Computed design notes: a 64-residue minibinder against a DUF3841 domain-containing protein

Target, a DUF3841 domain-containing protein from Micrococcaceae (possibly one domain of it): MLIFPIRKAQPAAAVPRGRIGYDISAERLLLHTIQPKEVLEALLSTGVHVPDNSLVDPFHEDAYDWMRRQMAARLTTQGGGAVWFWAQTPRQDLVDSCRRAKGKVLLTCRVPRDRVLLSHYHDWHSALNRFPHVPDLPGEGDDDYFARRDLVFDDFEDRLRTAGAWGAEIGAWPEELRTEVERGWENILEPSNYGRSELWQATTHVLHAEDVVEAVWIEH
Starting design, a 64-residue minibinder: PETLRVPVRLTPDAEFEVEVVDPGGIETIIFEATADGQRYAVLITIYRLRGRLEAMVKVDKLPR

Folding the sequences together gives this model.
Amino acid sequence: MLIFPIRKAQPAAAVPRGRIGYDISAERLLLHTIQPKEVLEALLSTGVHVPDNSLVDPFHEDAYDWMRRQMAARLTTQGGGAVWFWAQTPRQDLVDSCRRAKGKVLLTCRVPRDRVLLSHYHDWHSALNRFPHVPDLPGEGDDDYFARRDLVFDDFEDRLRTAGAWGAEIGAWPEELRTEVERGWENILEPSNYGRSELWQATTHVLHAEDVVEAVWIEH
Amino acid sequence: PETLRVPVRLTPDAEFEVEVVDPGGIETIIFEATADGQRYAVLITIYRLRGRLEAMVKVDKLPR
């Protein structure tokens, strides 16, 4: 049984030094997650943590359902929920998250790449808000981007209102519109659609103790 | 601090504005509103895109 280091530290000392980012060419991705103490206990006692889906915010259930479907379609593993990680972020953002995480643990992990689904942190909010994703076009100026985005959003709202589905859950949308919008969200899952300095999150079905590099009890 | 006036349209005849302040990151404000006897949840996500302060407005019908 592989034992990982466990230590205590203040938020700034808990987070690894340097840039918090992933190496897409690596067989294992370097990922960070803040978890309740119970997750650490499960890792130590049983070797695994299976995430609990009951904590999903009902206002965002459509987005989390979509993410679970993307994980099921794209990963070789199985599961009903997701463990969420920072994959690429400014170090200070993770430090700040640790400051808000009283009584929790920071887990630094190296997770096999084929068990992980990456998603763009900011553009994930298109799915959360059930809005179309409007990708960048090469060389497009800011004014032209916003004008094009406004047209896409106006058309989207008009189609929903015409169908009597404005303000409704995604299951009530016209099927053609739902398919179009959900397919557009798939672009947020591909790092090659973005520049190297973007913010990335990651999901996996199950967290394994063998993937943990270090656990830090966050002191406050 | 920079602010943004965000229009919210519940129905063609029920519009209002919410003034939001730059949160320094991405943040969602949630509140309830009513128009024509229908309750709505209004979610305003505030963020910065291409240097501009922007908002997404999600309006969800709530059960009675």

The site on the target is built from two stretches of helix and the loops around them. One helical stretch supplies H122, H125, S126, L128 and N129. The other runs from D142 to R161 and supplies Y145, F146, R149, D150, F153 and E157. The loops add F59, R130, F131, D136 and the segment W166 to E169. The surface is mixed: aromatic rings sit among acidic residues (D136, D142, D143, D150, E157) and a few arginines (R130, R149, R161).

The starting design meets this site mostly with its strands. On strand 1, R9 pairs with E157. On strand 4, A41 and L43 pack on F59, while L49 rests on Y145 and F146. R50, in the loop that follows, forms salt bridges with D136 and D142. Strand 5 lies across the middle of the site through R52, E54, M56, K58, D60 and K61.

Every structure and every outcome described here was computed; nothing was measured in a laboratory. Each step is compared with the reference, meaning the best design up to that point.

Step 1. The swaps were K58->F and D60->Y, both on strand 5. The K58 side chain hydrogen-bonded to the backbone of target residues F59 and L128 and packed on N129 and R130. D60 formed a salt bridge with R130. The predicted effect was negative, and the starting design stayed the reference. F58 packed only on R130, Y60 moved onto F59, and the neighboring M56 lost N129. The likely reason is that neither aromatic side chain could replace the charged contacts that were given up.

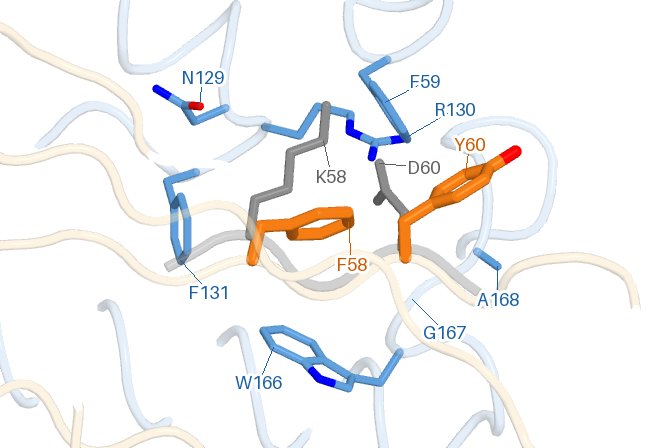
K58->F and D60->Y on the binder, with the old side chains in gray, the new ones in orange and target residues including F59, N129 and R130 in blue. Only one of the repeated predictions is pictured each time, with dashes for its possible hydrogen bonds; the text follows the consensus of the predictions, so the two can differ.

Step 2. The swaps were R9->S and R50->V. R9 held a salt bridge with E157 and packed on R161, to which its backbone also hydrogen-bonded. R50 bridged D136 and D142 and packed on D142, Y145 and F146. The pair scored far below the reference, which did not change. The model found no dependable placement for the variant, so its new contacts cannot be read. Both swaps removed a positive charge that faced acidic target residues, which probably weakened the predicted interface, though the share of each is unknown.

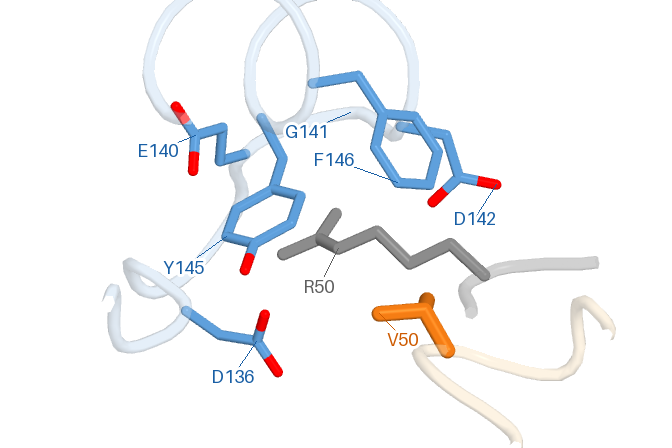
R50->V on the binder, near target residues D136, D142, Y145 and F146.

Step 3. The swaps were R9->E and V59->A. R9 had the E157 and R161 contacts described in step 2, while V59 made only faint contact with W166 and G167. The predicted effect was strongly negative, and the reference was kept. Again no trustworthy pose came out. A glutamate at position 9 would face E157 with like charge, a plausible cause, but the smaller A59 came along with it and was not tested apart.

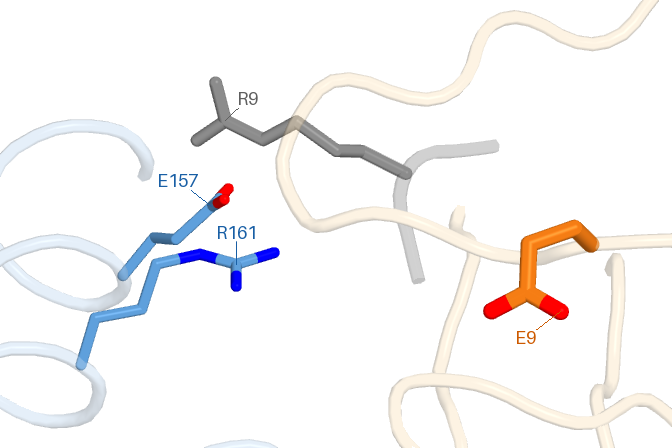
R9->E on the binder, laid onto the earlier design's pose, near target residues E157 and R161.

Step 4. The swaps were R50->D and E54->L. R50 had its salt bridges with D136 and D142. E54 packed on F146 and formed a salt bridge with R149. This variant landed far below the reference in the prediction and was not carried forward. Its placement was too uncertain to list contacts. D50 would put a negative charge beside D136 and D142, where repulsion is expected, and L54 could not pair with R149; the two effects cannot be separated.

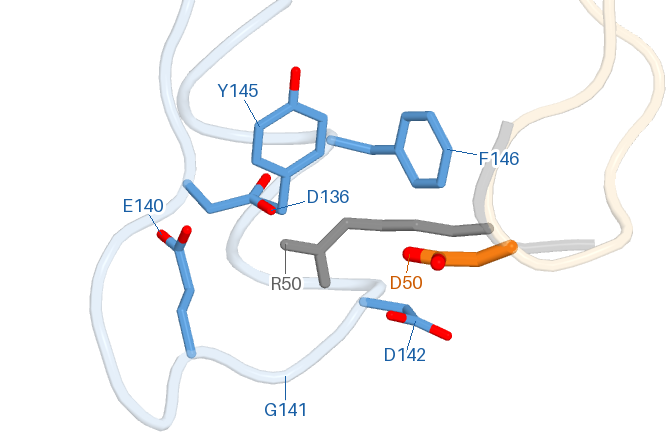
R50->D on the binder, laid onto the earlier design's pose, near target residues D136, D142, Y145 and F146.

Step 5. The swaps were E54->R and D60->Q. E54 packed on F146 and paired with R149, and D60 paired with R130. The predicted effect was positive, and this design became the new reference. R54 still packed on F146 and now formed a salt bridge with D150, despite sitting near the like-charged R149. Q60 kept R130 through a hydrogen bond. Nearby, R52 gained a salt bridge with D143, L49 reached R149, and M56 reached H125. The new pairings with acidic residues may account for the gain, but the step does not say which swap earned it.

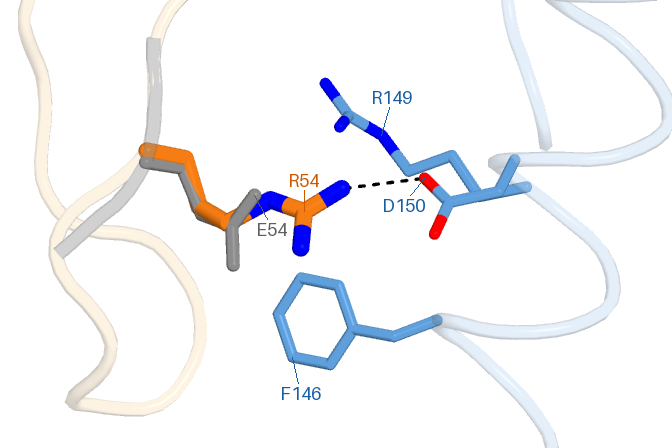
E54->R on the binder, near target residues F146, R149 and D150.

Step 6. The swaps were R48->F and K58->E. R48 had only slight contact with H122. K58 hydrogen-bonded through its side chain to the backbone of F59 and L128, packed on N129 and R130, and in this reference also paired with D62. The outcome was a large predicted loss, so the step 5 design remained the reference. No reliable pose was obtained. E58 would meet D62 with like charge instead of opposite charge, which probably hurt, although F48 could have contributed.

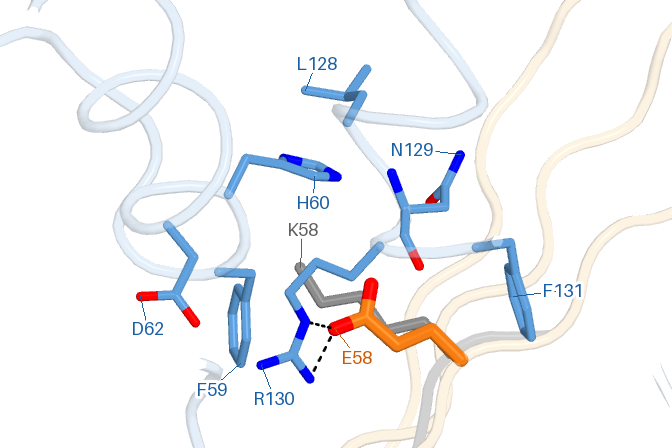
K58->E on the binder, near target residues F59, D62, L128, N129 and R130.

Step 7. The swaps were M56->F and K58->R. M56 packed on H125 and N129, and K58 had the contacts given in step 6. This pair scored above the reference and replaced it. F56 packed on H125, S126, N129, F131 and F153, a wider set than the methionine had. R58 kept the hydrogen bonds to the backbone of F59 and L128 and the packing on N129 and R130, but not the salt bridge with D62. The aromatic ring's added contact with F131 and F153 is a likely source of the gain, though R58 arrived with it.

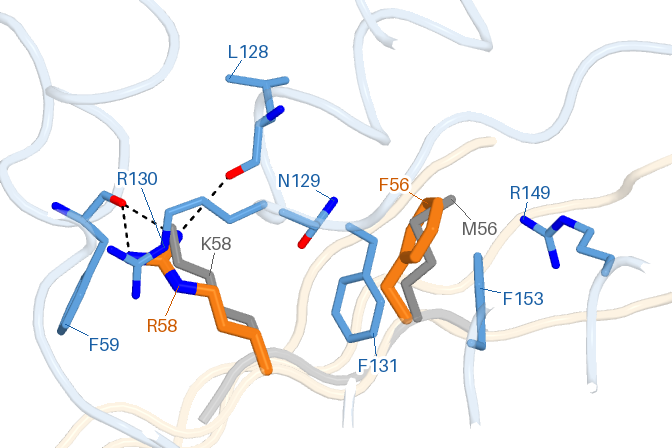
M56->F and K58->R on the binder, near target residues F59, L128, N129, F131 and F153.

Step 8. The swaps were F56->Y and K61->R. F56 had the five packing contacts listed in step 7. K61 packed on G167 and shared a backbone-to-backbone hydrogen bond with it. The predicted effect was about neutral, and the reference stayed put. Y56 kept all of the packing and added hydrogen bonds to S126 and R149. R61 kept both G167 contacts, and its side chain hydrogen-bonded to the backbone of G164 and W166. The contacts do not explain why these additions brought no predicted benefit.

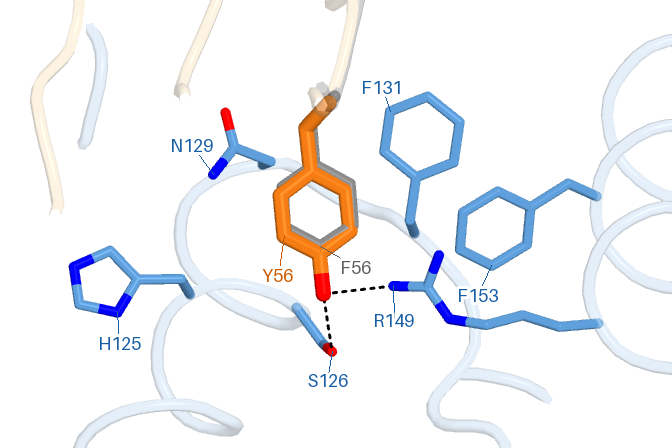
F56->Y on the binder, near target residues H125, S126, N129, R149 and F153.

Step 9. The swaps were L10->M and R54->H. L10 only grazed R161 and W166. R54 packed on F146 and formed its salt bridge with D150. The variant fell far below the reference in the prediction, and the step 7 design was retained. M10 touched the same two residues just as lightly. H54 kept F146 but lost D150, while L49 lost Y145 and R52 lost its packing on D142. The missing salt bridge is the likeliest cause that can be seen, with the L10 swap not ruled out.

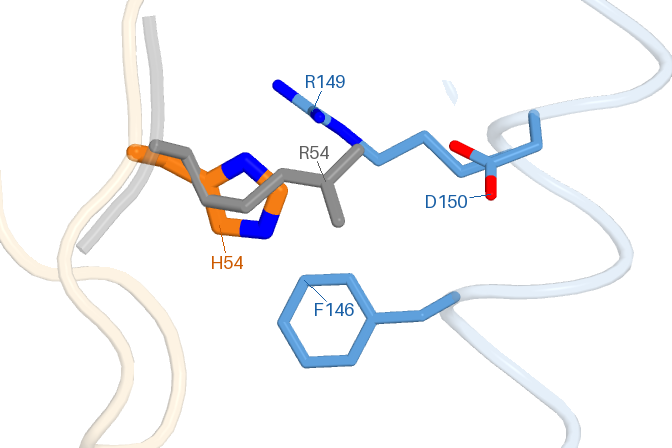
R54->H on the binder, near target residues F146, R149 and D150.

Step 10. The swaps were F56->W and Q60->E. F56 packed on H125, S126, N129, F131 and F153, and Q60 hydrogen-bonded to R130 and E169. The prediction put this variant level with the reference, which was not replaced. W56 covered the same five residues. E60 formed a salt bridge with R130 and packed on F59 but lost E169, and Y47 gained packing on R149. A large aromatic side chain seems to be what position 56 needs here, more than one particular ring.

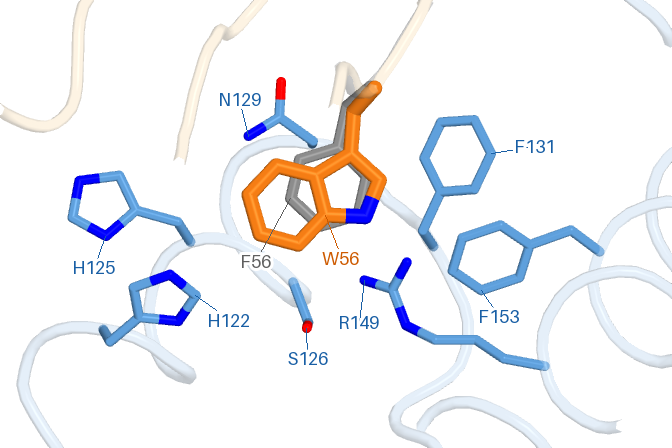
F56->W on the binder, near target residues H125, S126, N129, F131 and F153.

Step 11. The swaps were A41->Y and R58->I. A41 packed on F59. R58 hydrogen-bonded to the backbone of F59 and L128 and packed on N129 and R130. The predicted effect was strongly negative, with no change of reference. Y41 still packed on F59, but I58 kept only N129. Contacts also went missing nearby: I30 with F59, Q60 with E169, and the packing of K61 on G167. Isoleucine cannot form the hydrogen bonds that R58 made, a probable part of the loss; what Y41 added to it is unclear.

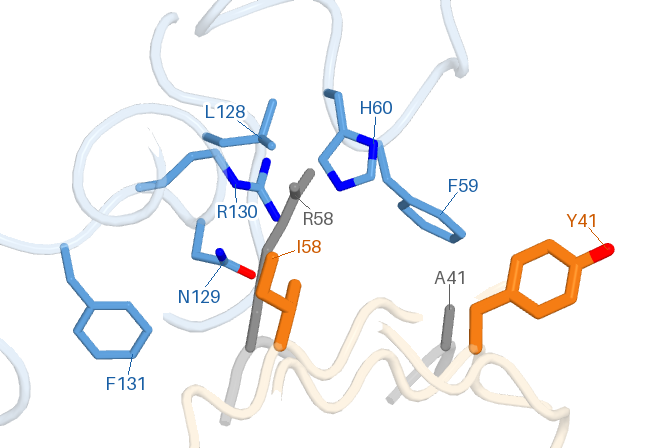
A41->Y and R58->I on the binder, near target residues F59, L128, N129 and R130.

Step 12. The swaps were F56->M and R58->E. F56 had its five packing partners, and R58 its hydrogen bonds to the backbone of F59 and L128. The result was far below the reference in predicted binding, and the design was dropped. The model could not place it with confidence. Methionine at 56 had been present in earlier references, so suspicion falls more on E58, which also appeared in the failed placement of step 6. Both times it had a partner swap, so this remains an inference.

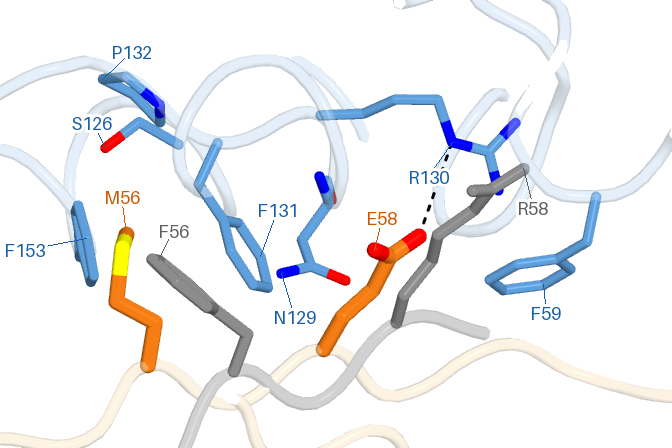
F56->M and R58->E on the binder, near target residues F59, S126, N129, F131 and F153.

Step 13. The swaps were L43->T and F56->S. L43 packed on F59, and F56 on H125, S126, N129, F131 and F153. A large predicted drop followed, leaving the reference as it was. T43 made only weak contact with F59 and N129, and S56 kept F131 alone. T45 gained H125, while R58 lost its hydrogen bond to the L128 backbone. Both replacements are smaller and more polar, so lost nonpolar packing is the probable cause, shared in unknown parts.

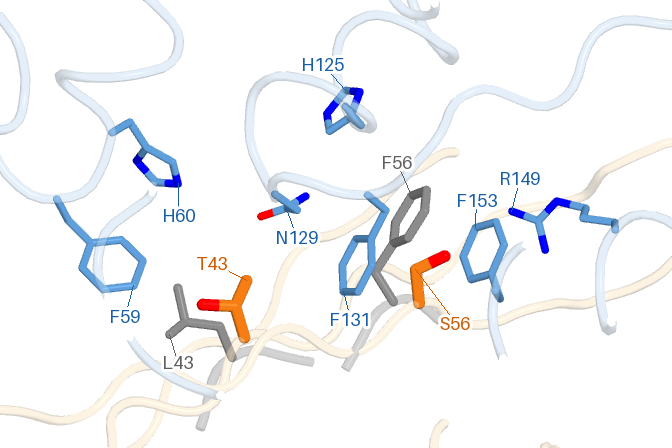
L43->T and F56->S on the binder, near target residues F59, H125, N129, F131 and F153.

Step 14. The swaps were L43->M and L49->F. L43 packed on F59, and L49 on Y145, F146 and R149. The variant scored far below the reference by prediction and was set aside. M43 still packed on F59, and F49 on Y145 and F146, though not on R149. R52 even gained packing on D143. These small differences do not explain so large a drop.

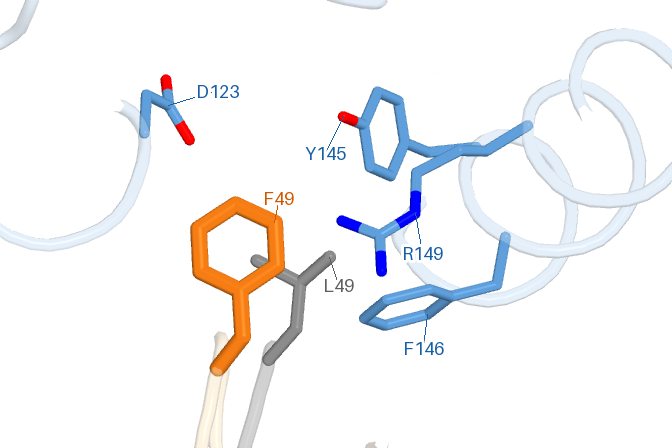
L49->F on the binder, near target residues Y145, F146 and R149.

Step 15. The swaps were L10->Q and R54->Y. L10 had its light contact with R161 and W166, and R54 its packing on F146 and salt bridge with D150. The predicted effect was strongly negative, and the reference held. Q10 touched the same residues as lightly as before. Y54 packed on R149 but lost both F146 and D150, and R52 lost its packing on D142. As in step 9, an uncharged or weakly charged side chain at 54 gave up the D150 salt bridge, a likely contributor.

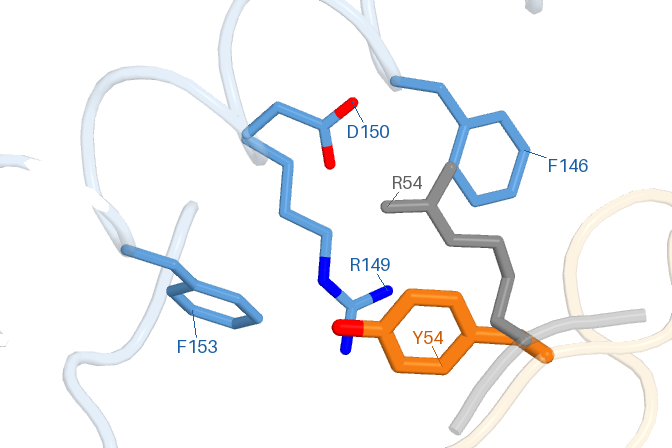
R54->Y on the binder, near target residues F146, R149 and D150.

Step 16. The swaps were F56->Y and K61->L. F56 had the same five packing contacts, and K61 its packing on G167 and the backbone-to-backbone hydrogen bond there. The predicted score was close to the reference, so nothing was carried forward. Y56 again kept the packing and hydrogen-bonded to S126 and R149. L61 kept the backbone hydrogen bond but not the packing. The side chain at 61 probably matters little, since the bond that persists belongs to the backbone.

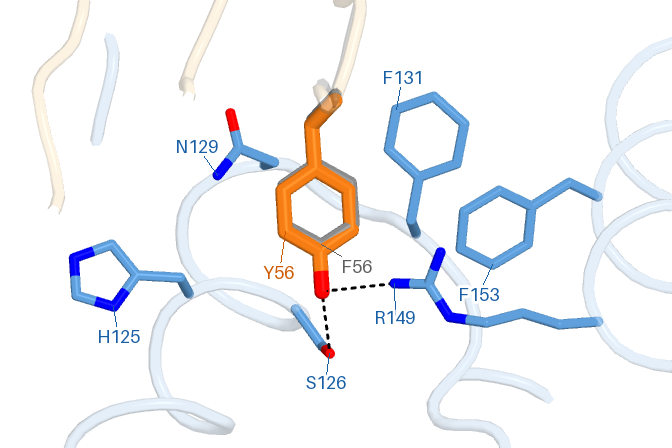
F56->Y on the binder, near target residues H125, S126, N129, R149 and F153.

Step 17. The swaps were R50->Y and K61->H. R50 formed salt bridges with D136 and D142 and packed on D142, Y145 and F146. K61 had its two contacts with G167. The predicted effect was negative, and the reference was unchanged. Y50 kept the packing but had only a hydrogen bond to D136 in place of the two salt bridges. H61 kept the backbone hydrogen bond. T28 gained N129 and Y47 gained R149, but R52 lost D142, and F56 lost H125 and S126. Loss of the positive charge at 50 is a likely cause.

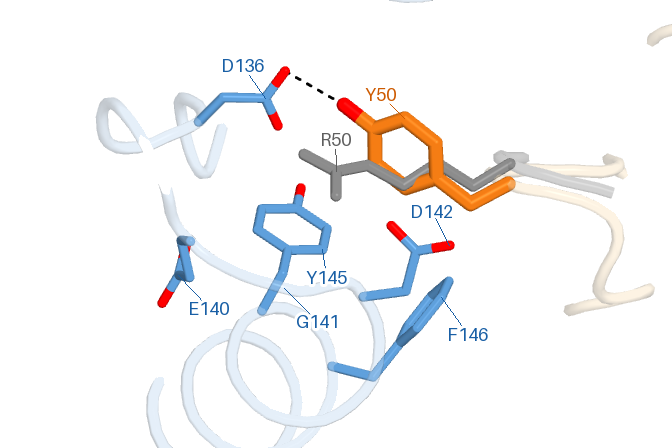
R50->Y on the binder, near target residues D136, D142, Y145 and F146.

Step 18. The swaps were L49->E and K61->R. L49 packed on Y145, F146 and R149, and K61 on G167, with its backbone hydrogen bond. The variant scored below the reference in the prediction and did not replace it. E49 kept Y145 and F146, adding a hydrogen bond to Y145 and a salt bridge with R149. R61 made the contacts seen in step 8 and also packed on A168. Yet R52 lost D142 and F56 lost S126. Since R61 had been neutral beside Y56, the charge placed against Y145 and F146 is the likelier problem.

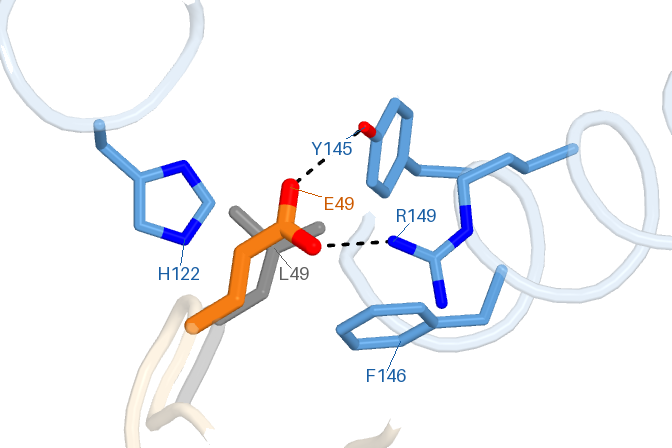
L49->E on the binder, near target residues Y145, F146 and R149.

Final design: PETLRVPVRLTPDAEFEVEVVDPGGIETIIFEATADGQRYAVLITIYRLRGRLRAFVRVQKLPR

The best design overall was the one from step 7. It differs from the start by E54->R, M56->F, K58->R and D60->Q, and its predicted score is far above the start's, with a confidently placed interface.

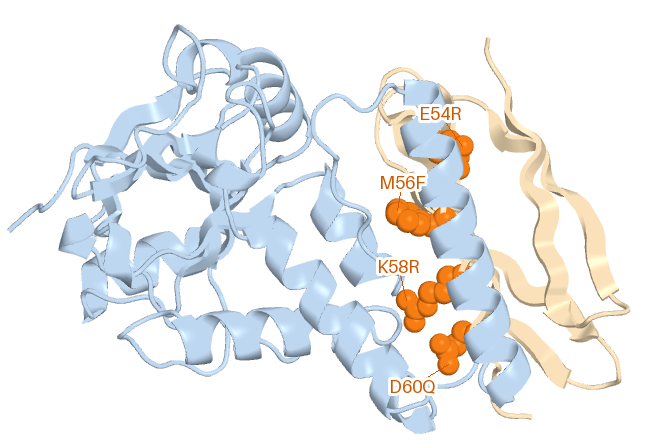
The whole final complex, with the target in pale blue, the binder in pale orange and the side chains that differ from the start as orange spheres.

What this target wants from a binder, as far as the predictions go, is positive charge toward its acidic residues and nonpolar or aromatic packing between them. Swaps always came in pairs, so most lessons about single positions are provisional.

The predictions favor arginine at positions 9, 50 and 54, facing E157, D136 with D142, and D150 respectively. Every replacement tried at 9 or 50 was in a variant that scored lower, and so were histidine and tyrosine at 54 once R54 was in place. Acidic side chains at 9 and 50 are best avoided. Position 58 favors a long, basic side chain that can hydrogen-bond to the backbone of F59 and L128: lysine and arginine both served, while variants with phenylalanine, isoleucine or glutamate there all fell.

Position 56 favors a large aromatic side chain against H125, N129, F131 and F153. Phenylalanine, tyrosine and tryptophan were predicted to be about equal, and serine lost most of the packing. Leucine looks the safest choice at 43, against F59, and at 49, against Y145 and F146, although the losses with methionine and phenylalanine there are not well explained.

Some positions are more forgiving. At 60, glutamine and glutamate gave similar predictions, and both kept R130. At 61, arginine and leucine were tolerated while the backbone hydrogen bond to G167 stayed in place. The main things to avoid are negative charge facing the acidic residues, small polar side chains where rings need cover, and the assumption that an extra hydrogen bond will improve the prediction.